The target is a porin family outer membrane protein from Oceanococcus atlanticus: MVSGVRFAGVAMLLGAASPLTAAPLDYNYLQASWLRVSPDLAHAEDADGYEARLSAPLEPGSFLRVSYSRYKNDASNAEVSALSGGIGMFSRIAEHADIYGLVSYETLDRKVVDKDSGYAIELGLRWATSSRLELDAGARYLNLDDSPDEVIWFGGLAVQLSPAIALTAQYSQGDDDRRYTAGLRFFSTE

The starting binder is an 85-residue miniprotein: SDDDEEHERLPRNVKEGHRRLKELLDELEAQLDTPSKKEQVKDAWRKQANIYFKAYMSGDPEIVAGKLDAGLQEIRDTAARAKAQ

A model of the two together, with the target as the first chain:
Amino acid sequence: MVSGVRFAGVAMLLGAASPLTAAPLDYNYLQASWLRVSPDLAHAEDADGYEARLSAPLEPGSFLRVSYSRYKNDASNAEVSALSGGIGMFSRIAEHADIYGLVSYETLDRKVVDKDSGYAIELGLRWATSSRLELDAGARYLNLDDSPDEVIWFGGLAVQLSPAIALTAQYSQGDDDRRYTAGLRFFSTE
Amino acid sequence: SDDDEEHERLPRNVKEGHRRLKELLDELEAQLDTPSKKEQVKDAWRKQANIYFKAYMSGDPEIVAGKLDAGLQEIRDTAARAKAQ
């Protein structure tokens, strides 16, 4: 792939002048979620925190995604934060379904050790089953310099509450933990 | 003295344990003569450091201490195997 993707001027809102019923599967949003991380260790407590995600279209068929999360285990005071930023592409494979790929730069800060960094490759499917319900599923390969590589499977949903807001929930499974999010996705179409 | 051990384990033990794992990696890598052998030992260190941090997330001092000891030994064993190649 040529690294000729431009950042300039791609924030144009799709469908702003077109029929409002034509554009599920929006890649232009801000999402804020509560996050719970459940380790696969016996007797380990869950950790809680939050996640913020920004998605913005760059060109037709491409998008920017930036995510930040932070969570803490109160019993051990263990705290982790992660920052991700990447560029993706999507393709409409059916009337109401997209497949997408995303490559991201990843950082992981476990606070008591040096920061770790690397990359991720994500492949996913977004399926609008109705005007109000979207499902998503996929896998993410995470390769951090100072950690074992990992494949993370995920699945989630979004329920459209209004043209500007959807309720979201997601589950993911890594090698050593499970993650749950629930939150709100905000769209700029109002 | 039992109380003193219990109070001191979690915060200092995790930082100190991770330091010990990294120092062992650095020491053993310096003894190896090829990038392939160095990477073999670094892979073991990645796995054991991750196991150790996950044990720290549990908050149980005995699990943390056990995983540190096991991790140090696995890294040494991996280096011994790499030298024998």

The site spans strands and loops of the target. Pro39, Tyr71, Asn73, Ala78 and Val80 lie in strands, while loops supply Leu41, His43, Ser76, Arg110, Val112, Val113 and the acidic Asp145, Asp146 and Asp176. The binder starts out leaning mostly on its second helix, with some help from its first. Every structure here is a model, and every verdict on binding is computed from it, not measured.

The first step makes three changes to the binder's second helix: Arg46→Thr, Lys54→Tyr and Tyr56→Asp. Predicted binding is about the same. As the binder shifts, position 46 loses its hydrogen bond to the backbone of target Asp145, and Asp56 only grazes the target. Tyr54 trades a salt bridge with target Asp176 for packing on Pro39 and Leu41 and a hydrogen bond to Asp177. Gains may be offsetting losses, and the starting design remains the running best.

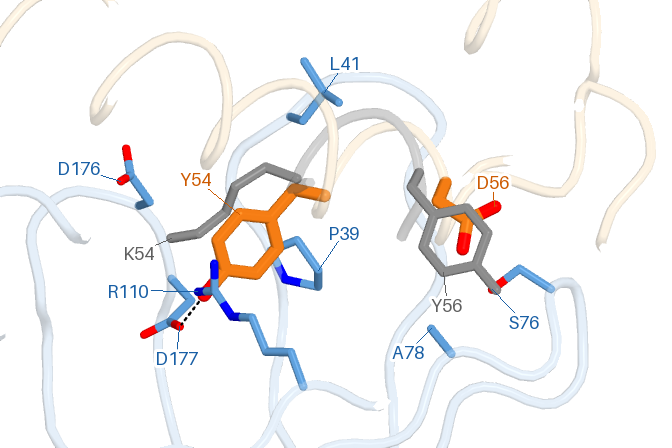
Lys54→Tyr and Tyr56→Asp near target Pro39, Leu41, Ala78 and Asp176, with old side chains gray, new ones orange and target residues blue. Dashes in these pictures mark polar contacts in a single prediction; a bond that most other predictions lack is treated as absent in the text.

Next come Asn50→Lys, Phe53→Tyr and Tyr56→Asn, and predicted binding is much weaker. The model cannot place the binder reliably. Asn50 had hydrogen-bonded to target Asp176, and Phe53 had rested on Val80, Arg110 and Val112. An added hydroxyl may suit that largely nonpolar patch poorly, but any of the three changes could be responsible.

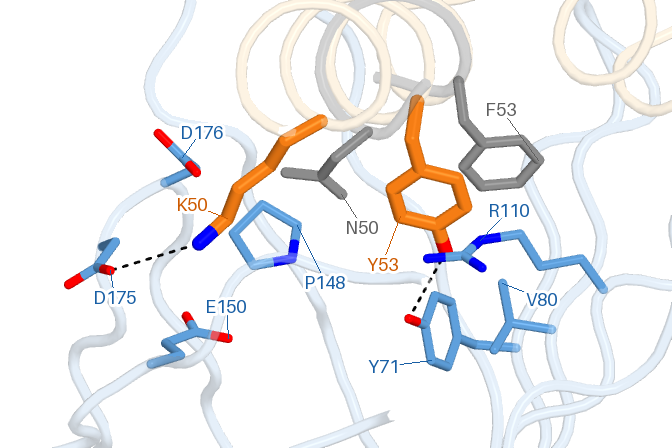
Asn50→Lys and Phe53→Tyr, with target Val80, Arg110, Pro148 and Asp176.

Lys67→Tyr, in the third helix, makes predicted binding much stronger. The lysine had no consistent contact, whereas the tyrosine packs against target Leu41, plausibly because a flat ring covers a leucine better than a flexible, charged chain does. The binder also resettles, bringing its Lys54 onto target Leu41, Tyr56 onto Val112 and Met57 onto Pro39, while Met57 leaves Ala78. This becomes the running best.

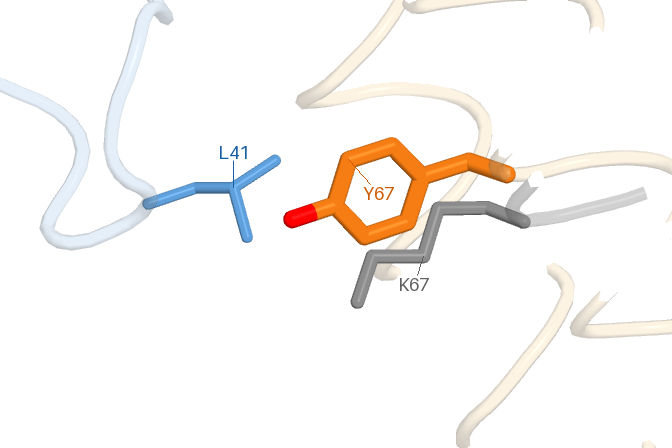
Lys67→Tyr beside target Leu41.

With Lys54→Gln, predicted binding hardly moves. The glutamine still touches target Leu41 but gives up the salt bridge to Asp176, suggesting that this charge pair adds little. The change is not kept.

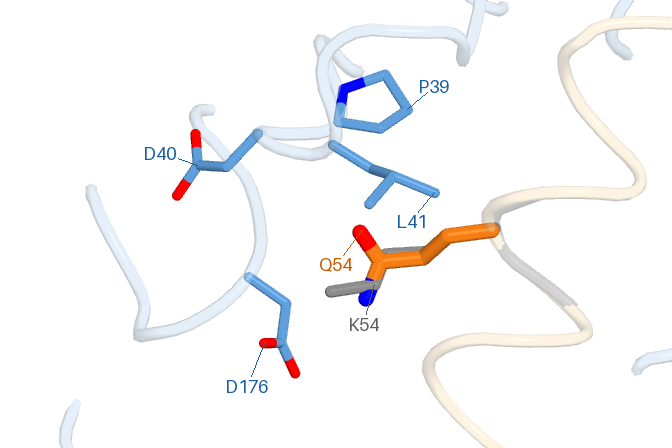
Lys54→Gln, with target Leu41 and Asp176.

Pairing Phe53→Met with Ser58→Pro leaves predicted binding far weaker. Met53 keeps target Arg110 and reaches Val113, but loses Val80 and Val112, both covered by the ring. Position 58 moves from target His43 to Ala44 and Glu45, and binder Tyr56 loses packing too. Poorer coverage of the valines could explain the drop, as could proline's tendency to disturb a helix.

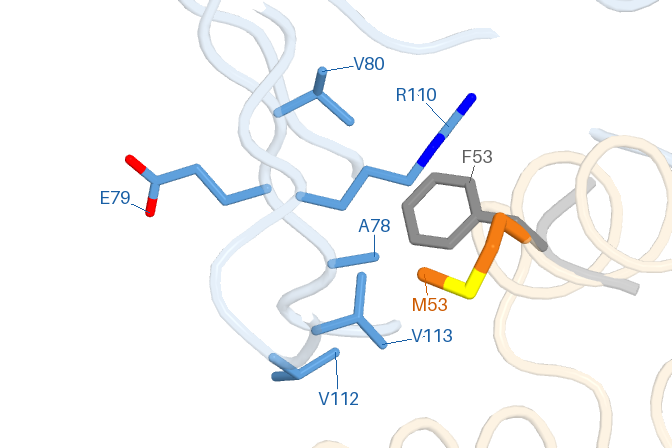
Phe53→Met, with target Val80, Arg110, Val112 and Val113.

The following step tries Trp45→Tyr and Met57→Gly. Much weaker binding is predicted, and no dependable arrangement of the complex emerges. Trp45 had packed on target Asp146, and Met57 on Pro39 and Asn73. Both replacements are smaller, and glycine also makes a helix less stable, though the two changes cannot be judged separately here.

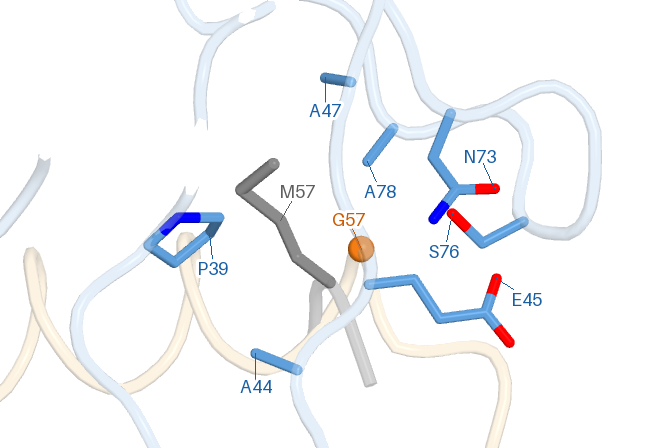
Met57→Gly, with target Pro39, Glu45 and Asn73.

Ile51→Val, Ser58→Arg and Gly59→Leu together also give far weaker predicted binding. The binder's placement is again uncertain. Before the changes, Ile51 only brushed target Leu41, Ser58 sat against His43, and Gly59, in a binder loop, lay near Ala75 and Ser76. Two bulky side chains may be too much where the helix ends and the chain turns.

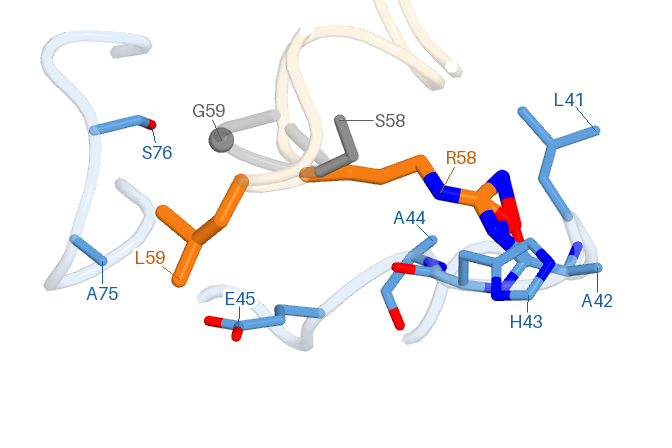
Ser58→Arg and Gly59→Leu, with target His43, Ala75 and Ser76.

For Ile51→Ser, Tyr56→Val and Ile63→Met, the prediction is much weaker binding. Val56 preserves a backbone hydrogen bond to target Ser76 but loses the ring's packing on Ser76, Ala78 and Val112. Met63 leaves target His43, Ser51 makes no lasting contact, and binder Phe53 slips off Val112. The loss seems spread across the interface.

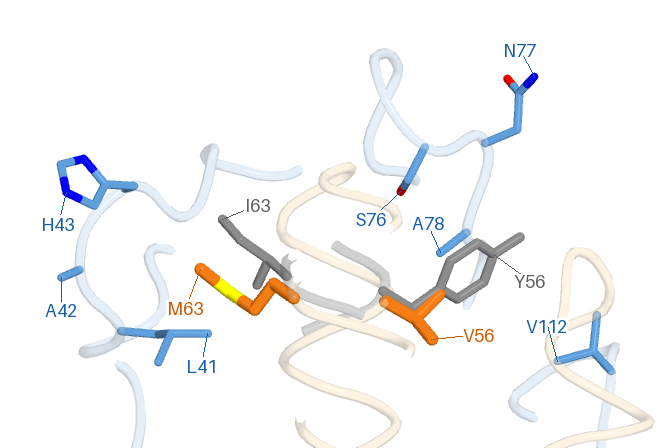
Tyr56→Val and Ile63→Met, with target His43, Ser76, Ala78 and Val112.

Met57→Phe arrives with Ile63→Val, and predicted binding is stronger. Phe57 retains the methionine's packing on target Pro39 and Asn73 and its backbone hydrogen bonds to Glu45 and Asn73, then adds Ala44, Ala47, Tyr71 and Ala78. Val63 touches target His43 just as isoleucine did. A ring filling this mostly nonpolar hollow is the likelier source of the gain, although neither change is tested alone. Both enter the running best.

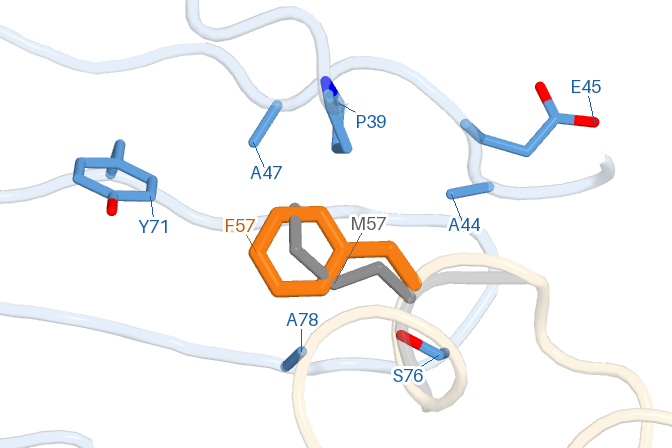
Met57→Phe among target Pro39, Ala44, Ala47, Tyr71 and Ala78.

In the first helix, Val14→Lys and Lys15→Phe make predicted binding much weaker. Both positions touch target Val112 before and after. Elsewhere, binder Tyr56 loses Val112 and Asn50 gains a hydrogen bond to target Arg110. These modest differences do not account for so large a drop.

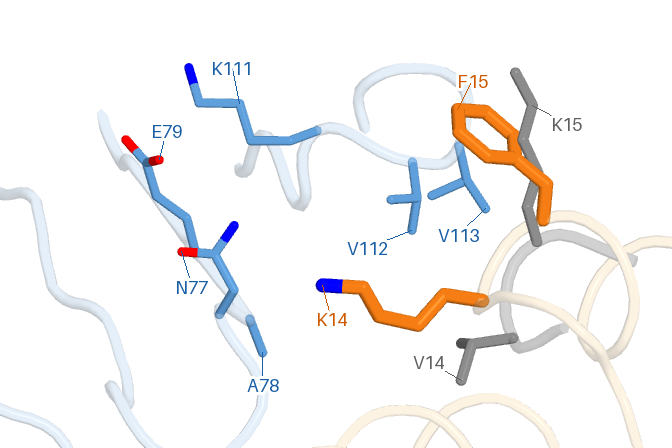
Val14→Lys and Lys15→Phe, with target Val112 and Val113.

Predicted binding after Phe57→Gly is far weaker. All the ring's packing disappears, leaving only the backbone hydrogen bond to target Asn73, and neighboring Tyr56 loses its hydrogen bond to target Ser76 and its contact with Val112. This single change suggests that a large side chain at 57 both fills the hollow and steadies the helix around it.

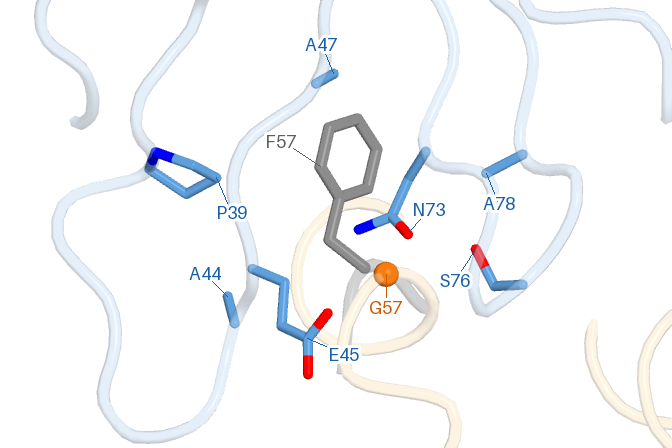
Phe57→Gly, with target Pro39, Ala44, Ala47, Asn73 and Ala78.

Arg46→Leu is predicted to bind much more weakly, and the model finds no convincing fit. The arginine had hydrogen-bonded to the backbone of target Asp145 and lain along Asp146, Ser147 and Pro148. Since threonine was tolerated alongside other changes in the first step, that bond may not be indispensable. The trouble is perhaps a wholly nonpolar side chain against an acidic loop.

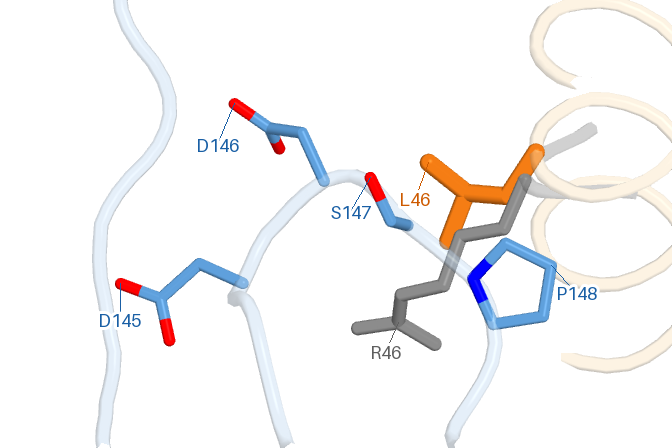
Arg46→Leu, with target Asp145, Asp146, Ser147 and Pro148.

Lys54→Asn leaves predicted binding essentially level. The shorter side chain stays on target Leu41 and loses Asp176, another sign that position 54 does not need a positive charge. The running best stands.

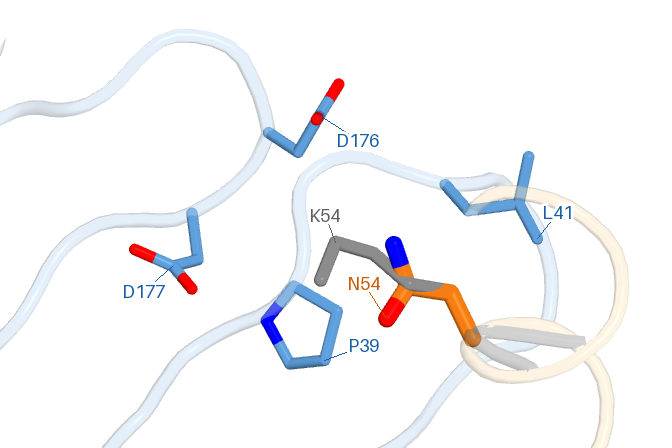
Lys54→Asn, with target Leu41 and Asp176.

Then come Arg46→Glu, Phe53→Gln and Ala55→Glu, for which predicted binding is far weaker. No reliable complex forms in the model. Glu46 would bring negative charge to target Asp145 and Asp146, while Gln53 would replace the ring on Val80 and Val112 with a polar group. Ala55 had only skimmed target Leu41. The blame cannot be divided among them.

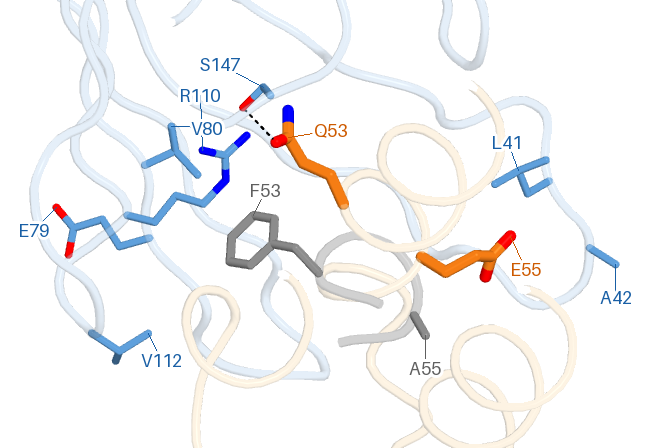
Phe53→Gln and Ala55→Glu, with target Leu41, Val80, Arg110 and Val112.

Ile51→Val on its own makes no real difference to predicted binding. One carbon shorter, the side chain now just reaches target Leu41. That hints that the earlier drop involving this change came from its companions at 58 and 59. Isoleucine stays.

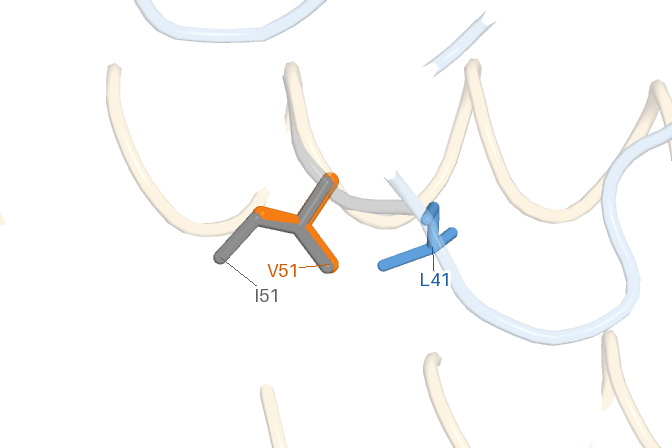
Ile51→Val beside target Leu41.

With His7→Lys, Pro11→Ala and Lys54→Gln, predicted binding comes out stronger. His7 had no stable contact, but Lys7 hydrogen-bonds to the backbone of target Asp74 and packs on Ser76 and Asn77. Ala11 barely meets the target, though it may favor a more regular first helix than proline. Gln54 keeps target Leu41 and Asp176. Because Lys54→Gln was neutral earlier, the gain probably comes from the first helix, and all three changes join the running best.

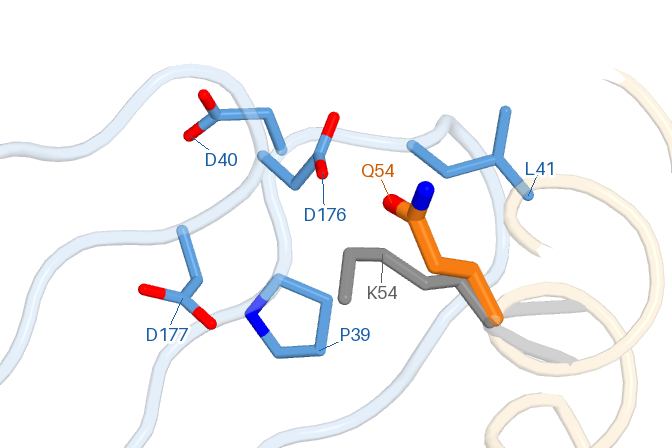
Lys54→Gln, with target Pro39, Leu41 and Asp176.

Val14→Lys, Arg46→Met and Phe57→Thr yield much weaker predicted binding. The model cannot settle on a placement. Val14 had only a slight contact with target Val112, but the other two changes remove the polar group facing Asp145 and shrink the side chain beside Pro39 and Tyr71, echoing the single changes at 46 and 57.

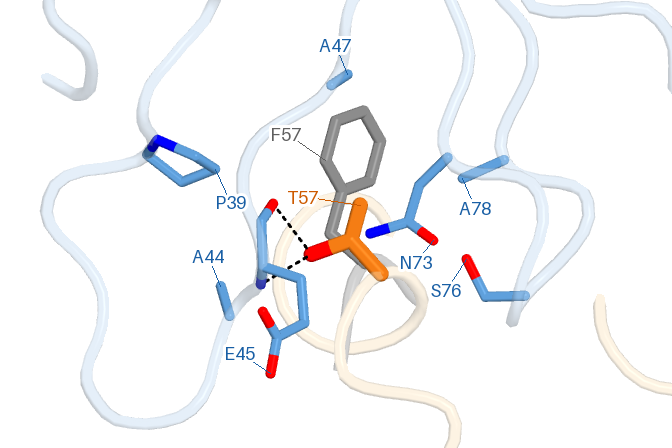
Phe57→Thr, with target Pro39, Ala44, Asn73 and Ala78.

The best design overall carries His7→Lys, Pro11→Ala, Lys54→Gln, Met57→Phe, Ile63→Val and Lys67→Tyr. Its modeled interface is confident, and its predicted binding is much stronger than the starting design's: SDDDEEKERLARNVKEGHRRLKELLDELEAQLDTPSKKEQVKDAWRKQANIYFQAYFSGDPEVVAGYLDAGLQEIRDTAARAKAQ

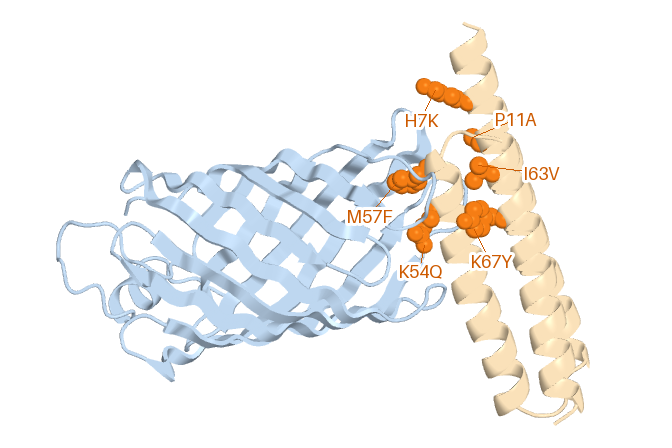
The whole final complex, with the target pale blue, the binder pale orange and side chains that differ from the start as orange spheres.

For this target, the predictions favor aromatic rings on its nonpolar patches: binder Phe57 in the hollow lined by target Pro39, Ala44, Ala47, Tyr71 and Ala78, and binder Tyr67 on target Leu41. They also favor keeping Phe53 over target Val80 and Val112 and Tyr56 over Ala78 and Val112, though those two were only changed in combinations.

Polar partners seem to suit the target's polar edges, with binder Arg46 at Asp145, Asn50 at Asp176 and probably Lys7 at Asp74. Binder position 54 accepts several side chains, and 51 takes isoleucine or valine. The predictions argue most directly against glycine at 57 and leucine at 46. Less certainly, they warn against other nonpolar or acidic residues at 46, a small one at 57, lysine at 14, and proline or extra bulk where the second helix ends.